User: How does a nanobody grip a site where hydrophobic patches lie among charged side chains and exposed backbone? The target is a peptidylprolyl isomerase.

Target sequence: MSLQIEVTQKGNGDREAKAGDNVSVHYRGALASNGEKFDASHDRSKPLAFKLGAGQAIQGWDQGISGMVVGEKRKLTIPPSLGYGNQKVGPIPAGSILGTNQTVIPV

Starting nanobody: QVQLVEYGGGSVQAGGYLRLSCVASGSVSRILLMGWYRQAPGKERELVASILTGGLTEYADSVKGRFTISRDNAKNTVYLQMNSLKPEDTAVYYCAATNLLNVSEQYWGQGTQVTVSS

Folding the sequences together gives this model.
Amino acid sequence: MSLQIEVTQKGNGDREAKAGDNVSVHYRGALASNGEKFDASHDRSKPLAFKLGAGQAIQGWDQGISGMVVGEKRKLTIPPSLGYGNQKVGPIPAGSILGTNQTVIPV
Amino acid sequence: QVQLVEYGGGSVQAGGYLRLSCVASGSVSRILLMGWYRQAPGKERELVASILTGGLTEYADSVKGRFTISRDNAKNTVYLQMNSLKPEDTAVYYCAATNLLNVSEQYWGQGTQVTVSS
């Protein structure tokens, strides 16, 4: 399967996130197989900031967050090749499909 | 850049209990997985338990029902409650942490000795 991108809420304005931008996101990540949450910005009590397109995030995020405007919400379904691959990450099985919901917020 | 410091190791008789803790410091904002591994003399290091930021856990079969892992994300601290200890639990226990954005990047503590006598 390929990266699936669903825009679930329209954002504000016209400024799209591009490679090289510092972005800040609120997000929730869950296993596609059973819906179990593996991470969320709420569990960390702050948004996650990173440089888009710089390999600081899994590839599915570098691709799927590109083009988002502030306030936009997207649901991403991330194949293993764009996620953690065939690498087990504790309770996350090798070859997992990841479901993530995120919104870009002002930095 | 992440430092992990274990606390709570020691000696106890079989049937006893210990509680380990591990505090992460430094560049902790992106820690996804924290956990405990152990290594007994002459054996390979093995997973004991791990916990994701979101709360999902994993346990080795040999400790299920006896050990409980928990995590305080605000304090970047992971705990291991070890009940019904057996001599075969004797090992050096290591705290480990894995980066959210590069899961091949792992950090390790120096380890703490747990000794369970008959």
């Amino acid at each position: 399967m390929s990266l699936q991108i669903e825009v679930t809420q329209k954002g504000n304005g016209d400024r799209e996130a591009k490679a090289g931008d510092n972005v800040s996101v609120h997000y929730r990540g869950a296993l596609a197989s059973n819906g179990e949450k593996f991470d969320a910005s709420h569990d960390r009590s702050k948004p996650l900031a990173f440089k888009l397109g710089a390999g600081q995030a899994i590839q599915g995020w570098d691709q799927g967050i590109s083009g988002m405007v502030v306030g936009e919400k997207r649901k991403l379904t991330i194949p293993p090749s764009l996620g953690y691959g065939n690498q087990k990450v504790g309770p996350i099985p090798a070859g997992s499909i990841l479901g993530t919901n995120q919104t870009v917020i002002p930095v | 850049q992440v430092q992990l410091v274990e606390y709570g190791g020691g000696s106890v008789q079989a049937g006893g209990y210990l509680r380990l803790s591990c505090v992460a410091s430094g560049s902790v904002s992106r820690i996804l997985l924290m956990g405990w591994y152990r290594q007994a003399p002459g054996k390979e290091r093995e997973l004991v338990a791990s916990i994701l930021t979101g709360g999902l856990t994993e346990y080795a079969d040999s400790v299920k029902g006896r050990f409980t892992i928990s995590r305080d994300n605000a304090k970047n601290t992971v705990y291991l409650q070890m009940n019904s200890l057996k001599p075969e639990d004797t090992a050096v226990y290591y705290c480990a942490a894995t980066n959210l954005l590069n899961v091949s990047e792992q950090y390790w503590g120096q380890g703490t000795q747990v000794t369970v006598s008959s």

Model: It has to cover nonpolar surface while giving any buried polar groups a partner. All structures and binding effects here are computed, not measured. Numbering runs sequentially along each chain, without an antibody scheme.

User: What does G54→N + L56→Y do in the binder's CDR2?

Model: The pair is predicted to be severely damaging. G54's backbone hydrogen bond with target F38 gives way to a bond from N54 to the backbone of target K37. L56 lies against target E36, K37, F38 and P91, whereas Y56 reaches only E36, with a hydrogen bond. Lost nonpolar coverage may contribute, and the starting sequence remains the working design.

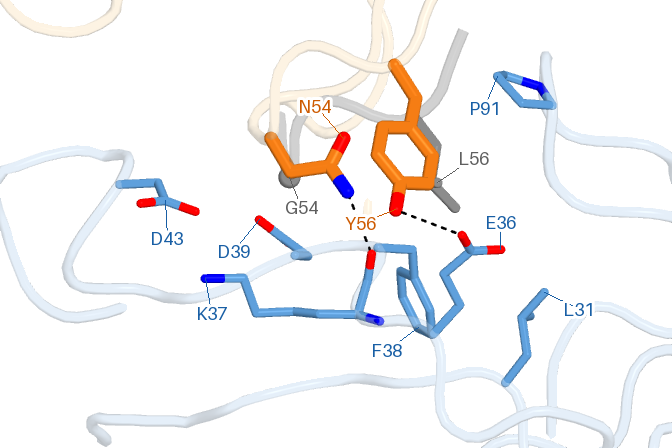
G54→N + L56→Y beside target E36, K37, F38 and P91, with old side chains gray, new ones orange and target residues blue. Dashes in these pictures mark polar contacts in a single prediction; a bond that most other predictions lack is treated as absent in the text.

User: And G54→R + L100→K?

Model: This too is predicted to be very damaging. R54 forms a salt bridge with target D43. In CDR3, K100 pairs with target D39 and bonds to target Y27, but loses leucine's backbone bond to target Y84. Binder S29, I31 and T53 all lose hydrogen bonds to target R44, which may outweigh the new charge pairs.

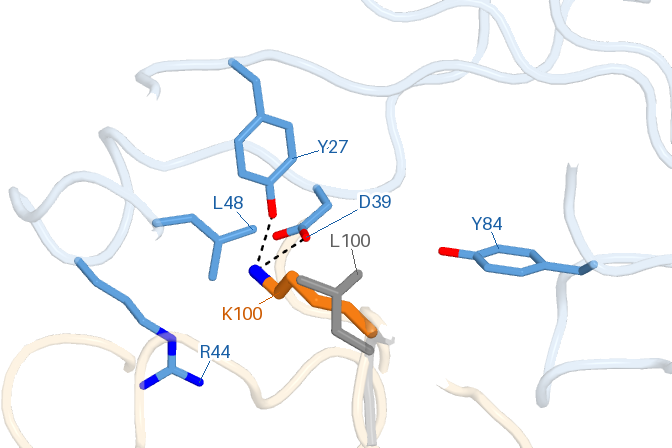
L100→K among target Y27, D39, R44, L48 and Y84.

User: What about L56→I alone?

Model: It is predicted to be tolerated, with essentially no change. Isoleucine touches the same target residues, E36, K37, F38 and P91, suggesting that either aliphatic shape fits. The working design keeps leucine.

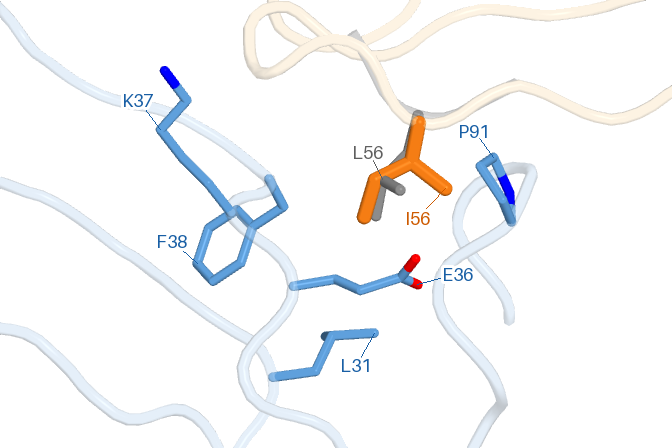
L56→I beside target E36, K37, F38 and P91.

User: How does I31→H + T53→H fare?

Model: The predicted effect is strongly damaging. In CDR1, H31 exchanges a backbone bond to target R44 for hydrogen bonds to target Y27 and D39. H53 holds target R44 but gives up threonine's contact with target D39 and D43. Binder S29, R30 and L32 also lose contacts, so CDR1 may be displaced.

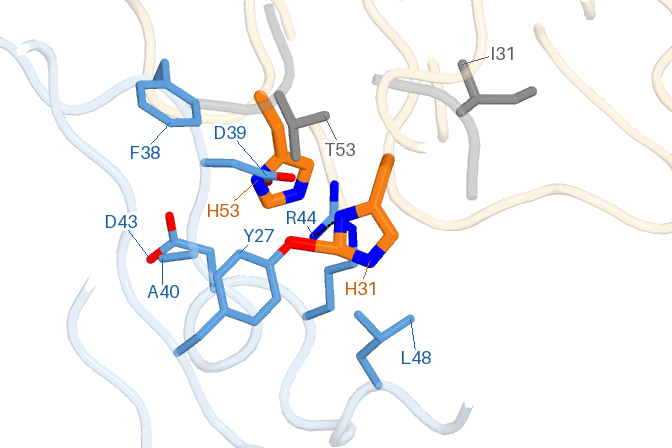
I31→H + T53→H near target Y27, D39, R44 and L48.

User: What happens with L33→I + L56→H?

Model: Together they are predicted to be highly damaging. I33 keeps target V89 but loses target G90. H56 trades leucine's broad contact for a hydrogen bond to target E36, leaving target F38 and P91 as tyrosine does. Binder N73 and V103 lose hydrogen bonds too, and neither mutation can be blamed alone.

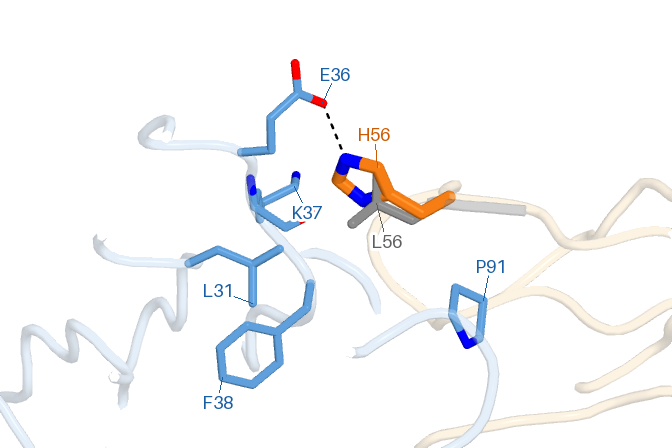
L56→H near target E36, K37, F38 and P91.

User: And S50→R + L101→V?

Model: This pair is predicted to be tolerated, without a gain, and is not carried forward. S50 only grazes target G90 and P91, while R50 brings a positive charge near target K88. V101 retains leucine's contact with target Q56 and A57. A new bond from binder R30 to the backbone of target Q56 may help offset the likely repulsion and CDR3's lost bonds to target Q87.

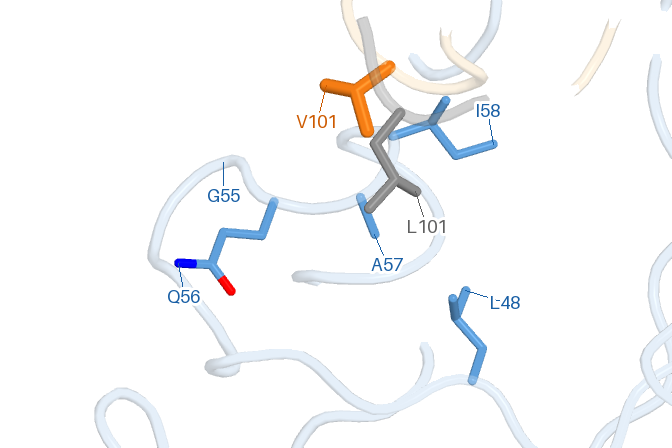
L101→V beside target Q56, A57 and I58.

User: What does L33→I + L101→I give?

Model: A damaging result is predicted. I101 still meets target Q56 and A57, but I33 again loses target G90, and binder V103 lets go of target Q87. Both trials containing I33 share these losses, which casts suspicion on it without isolating it.

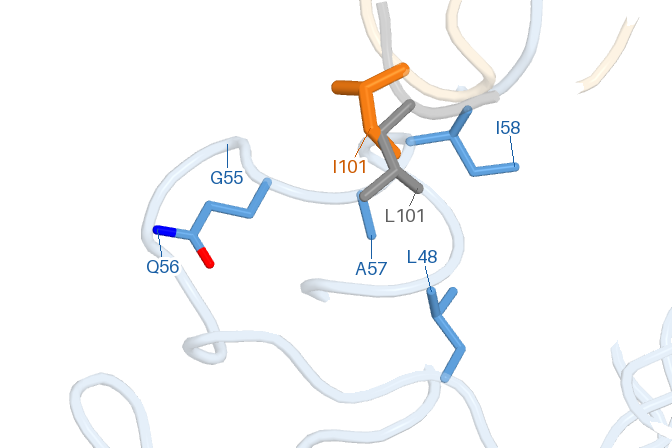
L101→I beside target Q56, A57 and I58.

User: How about S29→D + R30→F in CDR1?

Model: This is predicted to be advantageous, and both mutations enter the working design. D29 preserves the backbone bond to target R44 and adds a salt bridge with target K46. F30 gives up arginine's bond to the backbone of target A49 and rests against target L48. An acid beside lysine and a ring beside leucine both make chemical sense, though their shares are unknown.

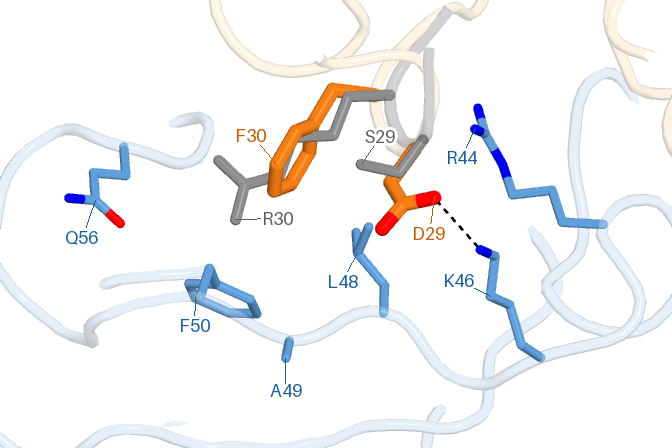
S29→D + R30→F near target R44, K46, L48 and A49.

User: What does S50→H + G54→N do on that background?

Model: It is predicted to be damaging. H50 makes firmer contact with target G90 than serine does. N54 again swaps the backbone bond with target F38 for one to target K37, and binder T53 loses contact with target D39. Asparagine may sit awkwardly against this strand.

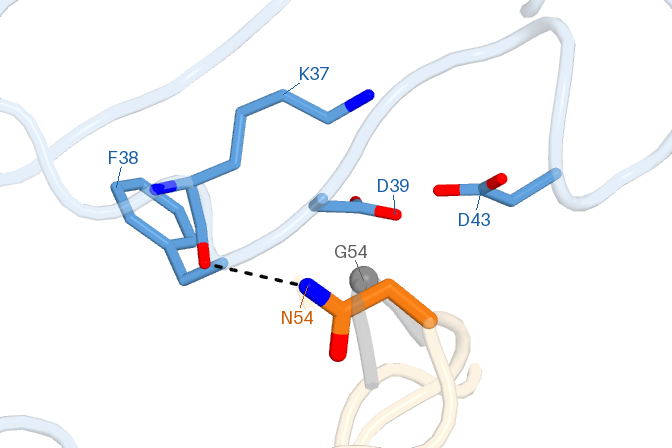
G54→N beside target K37, F38, D39 and D43.

User: And T53→D + S104→A?

Model: These are predicted to be severely damaging. D53 replaces threonine's hydrogen bond to target R44 with a salt bridge, but also lies close to target D39, where like charges probably repel. S104 by now only brushes target Q87, and A104 has no stable contact. Binder N73 also loses its bond to the backbone of target D43.

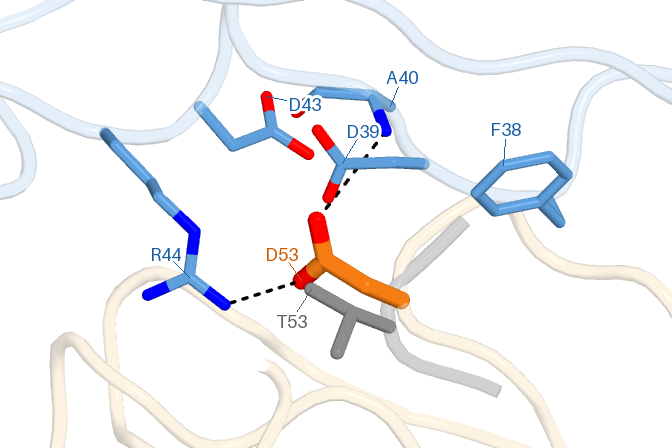
T53→D among target D39, D43 and R44.

User: What about G54→S by itself?

Model: Serine is predicted to be advantageous and joins the working design. Where glycine bonds only to target F38, S54 hydrogen-bonds to the backbones of target K37 and F38 and nestles against both. Binder T53 shifts its hydrogen bond from target R44 to target D39. A small hydroxyl side chain seems able to add a bond while keeping hold of the strand.

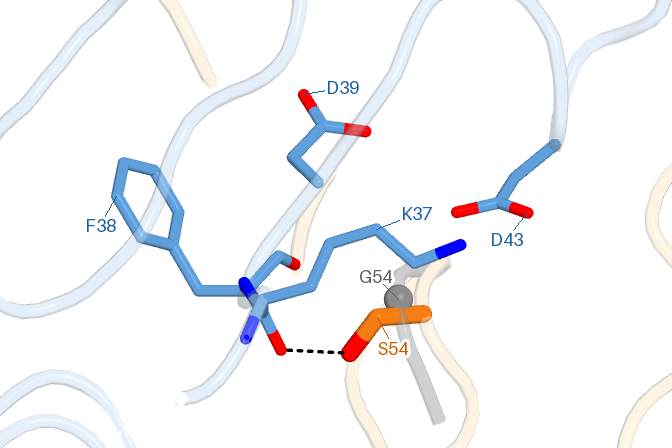
G54→S beside target K37, F38, D39 and D43.

User: How does E58→D + L101→A turn out?

Model: The combination is predicted to be advantageous, so both are carried forward. The shorter D58 keeps the salt bridge with target K88 and touches target G90 as well as P91. A101 still meets target Q56 and A57, suggesting that leucine's bulk is unnecessary. Binder F30 gains target F50, while binder L100 loses target L48. Either mutation could supply the benefit.

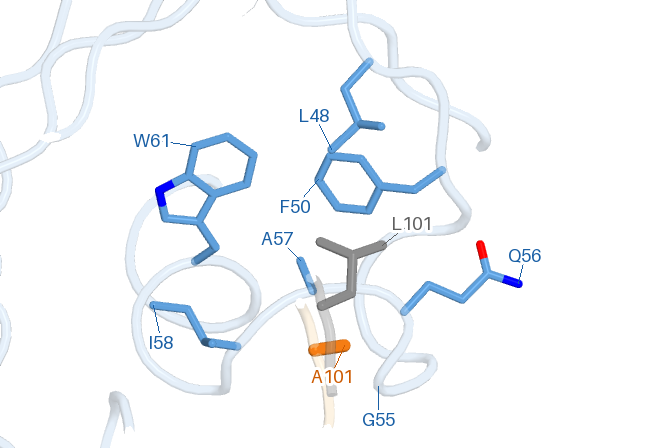
L101→A near target L48, F50, Q56 and A57.

User: What follows from F30→Y + S54→N?

Model: The prediction is strongly damaging. Y30 bonds to the backbone of target A49 and stays against target L48, but loses target F50. N54 keeps the bond to target K37 but lacks serine's bond to target F38. That bond is missing in each N54 trial, though asparagine always comes with another mutation.

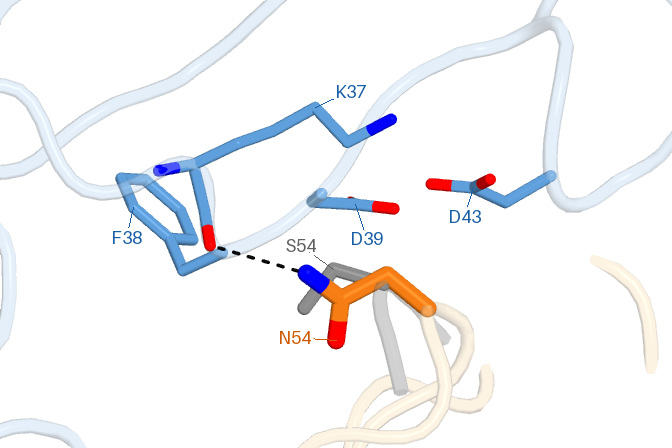
S54→N beside target K37, F38, D39 and D43.

User: And L32→V + L52→R?

Model: This is predicted to be very damaging. The complex cannot be modelled reliably, so there are no new contacts to interpret. In the working design, L32 touches target D39 and Y84, and L52 sits among target F38, P91 and I92. Burying a charge in that hydrophobic cluster is a plausible cause, but shortening L32 may also matter.

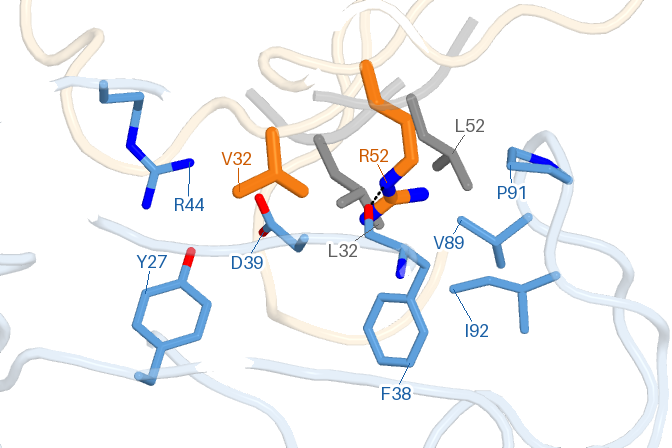
L32→V + L52→R near target F38, D39, P91 and I92.

User: What does D29→Q + S104→T do?

Model: It is predicted to be tolerated, with no clear difference, and the working design stays unchanged. Q29 keeps the backbone bond to target R44 and exchanges the salt bridge with target K46 for contact with target L48. T104, like serine, only skims target Q87. The salt bridge therefore looks replaceable.

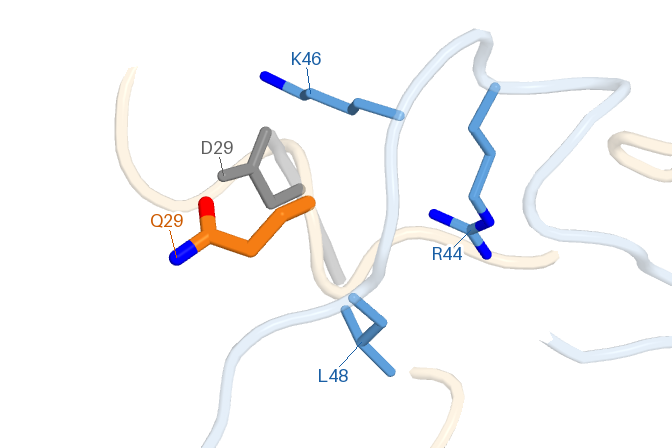
D29→Q near target R44, K46 and L48.

User: And S54→I?

Model: Isoleucine is predicted to be damaging. It touches target K37, F38, D39 and D43 but loses serine's hydrogen bonds, and binder L100 loses its backbone bond to target Y84. Wider contact apparently cannot make up for leaving the target's backbone without a partner.

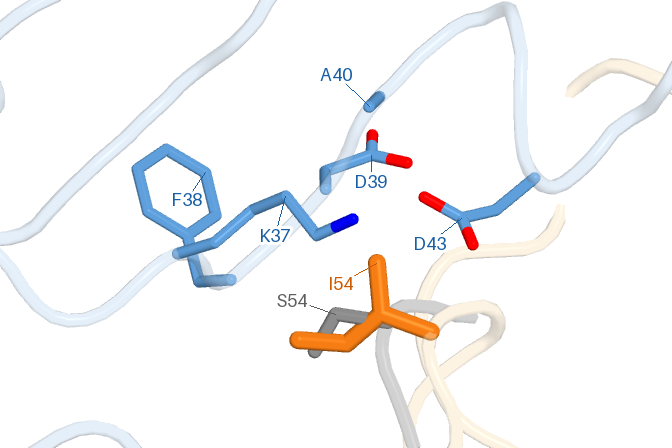
S54→I beside target K37, F38, D39 and D43.

User: Which design comes out best, and what does this target want?

Model: The best carries S29→D + R30→F + G54→S + E58→D + L101→A. It is predicted to be far better than the start, with a confidently modelled interface.

Its sequence: QVQLVEYGGGSVQAGGYLRLSCVASGSVDFILLMGWYRQAPGKERELVASILTSGLTDYADSVKGRFTISRDNAKNTVYLQMNSLKPEDTAVYYCAATNLANVSEQYWGQGTQVTVSS

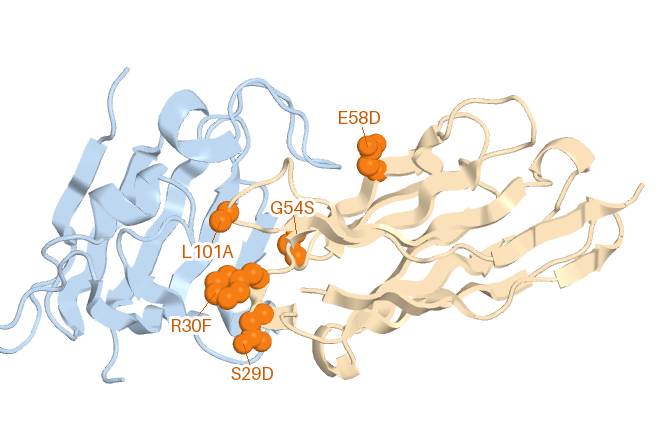
The whole final complex, with the target pale blue, the binder pale orange and side chains that differ from the start as orange spheres.

The predictions favor hydrophobic side chains over the target's nonpolar patches: binder F30 on target L48 and F50, binder L33 on target V89 and G90, and binder L52 among target F38, P91 and I92. Leucine or isoleucine suits binder position 56. In CDR3, V103 covers target Y84, Q87 and V89, while alanine suffices at position 101.

For polar contacts, they favor a small serine at binder position 54 against the backbone of target K37 and F38, a neutral threonine at 53 beside target D39, and an acid at 58 facing target K88. Backbone bonds link binder positions 29 and 31 to target R44, and binder L100 to target Y84. Position 29 appears to accept aspartate or glutamine.

They disfavor side chains larger than serine at binder position 54 and, on the weaker evidence of paired mutations, polar rings at 56, an acid at 53 and a positive charge at 52. New salt bridges appear to be a poor trade when established hydrogen bonds are lost with them.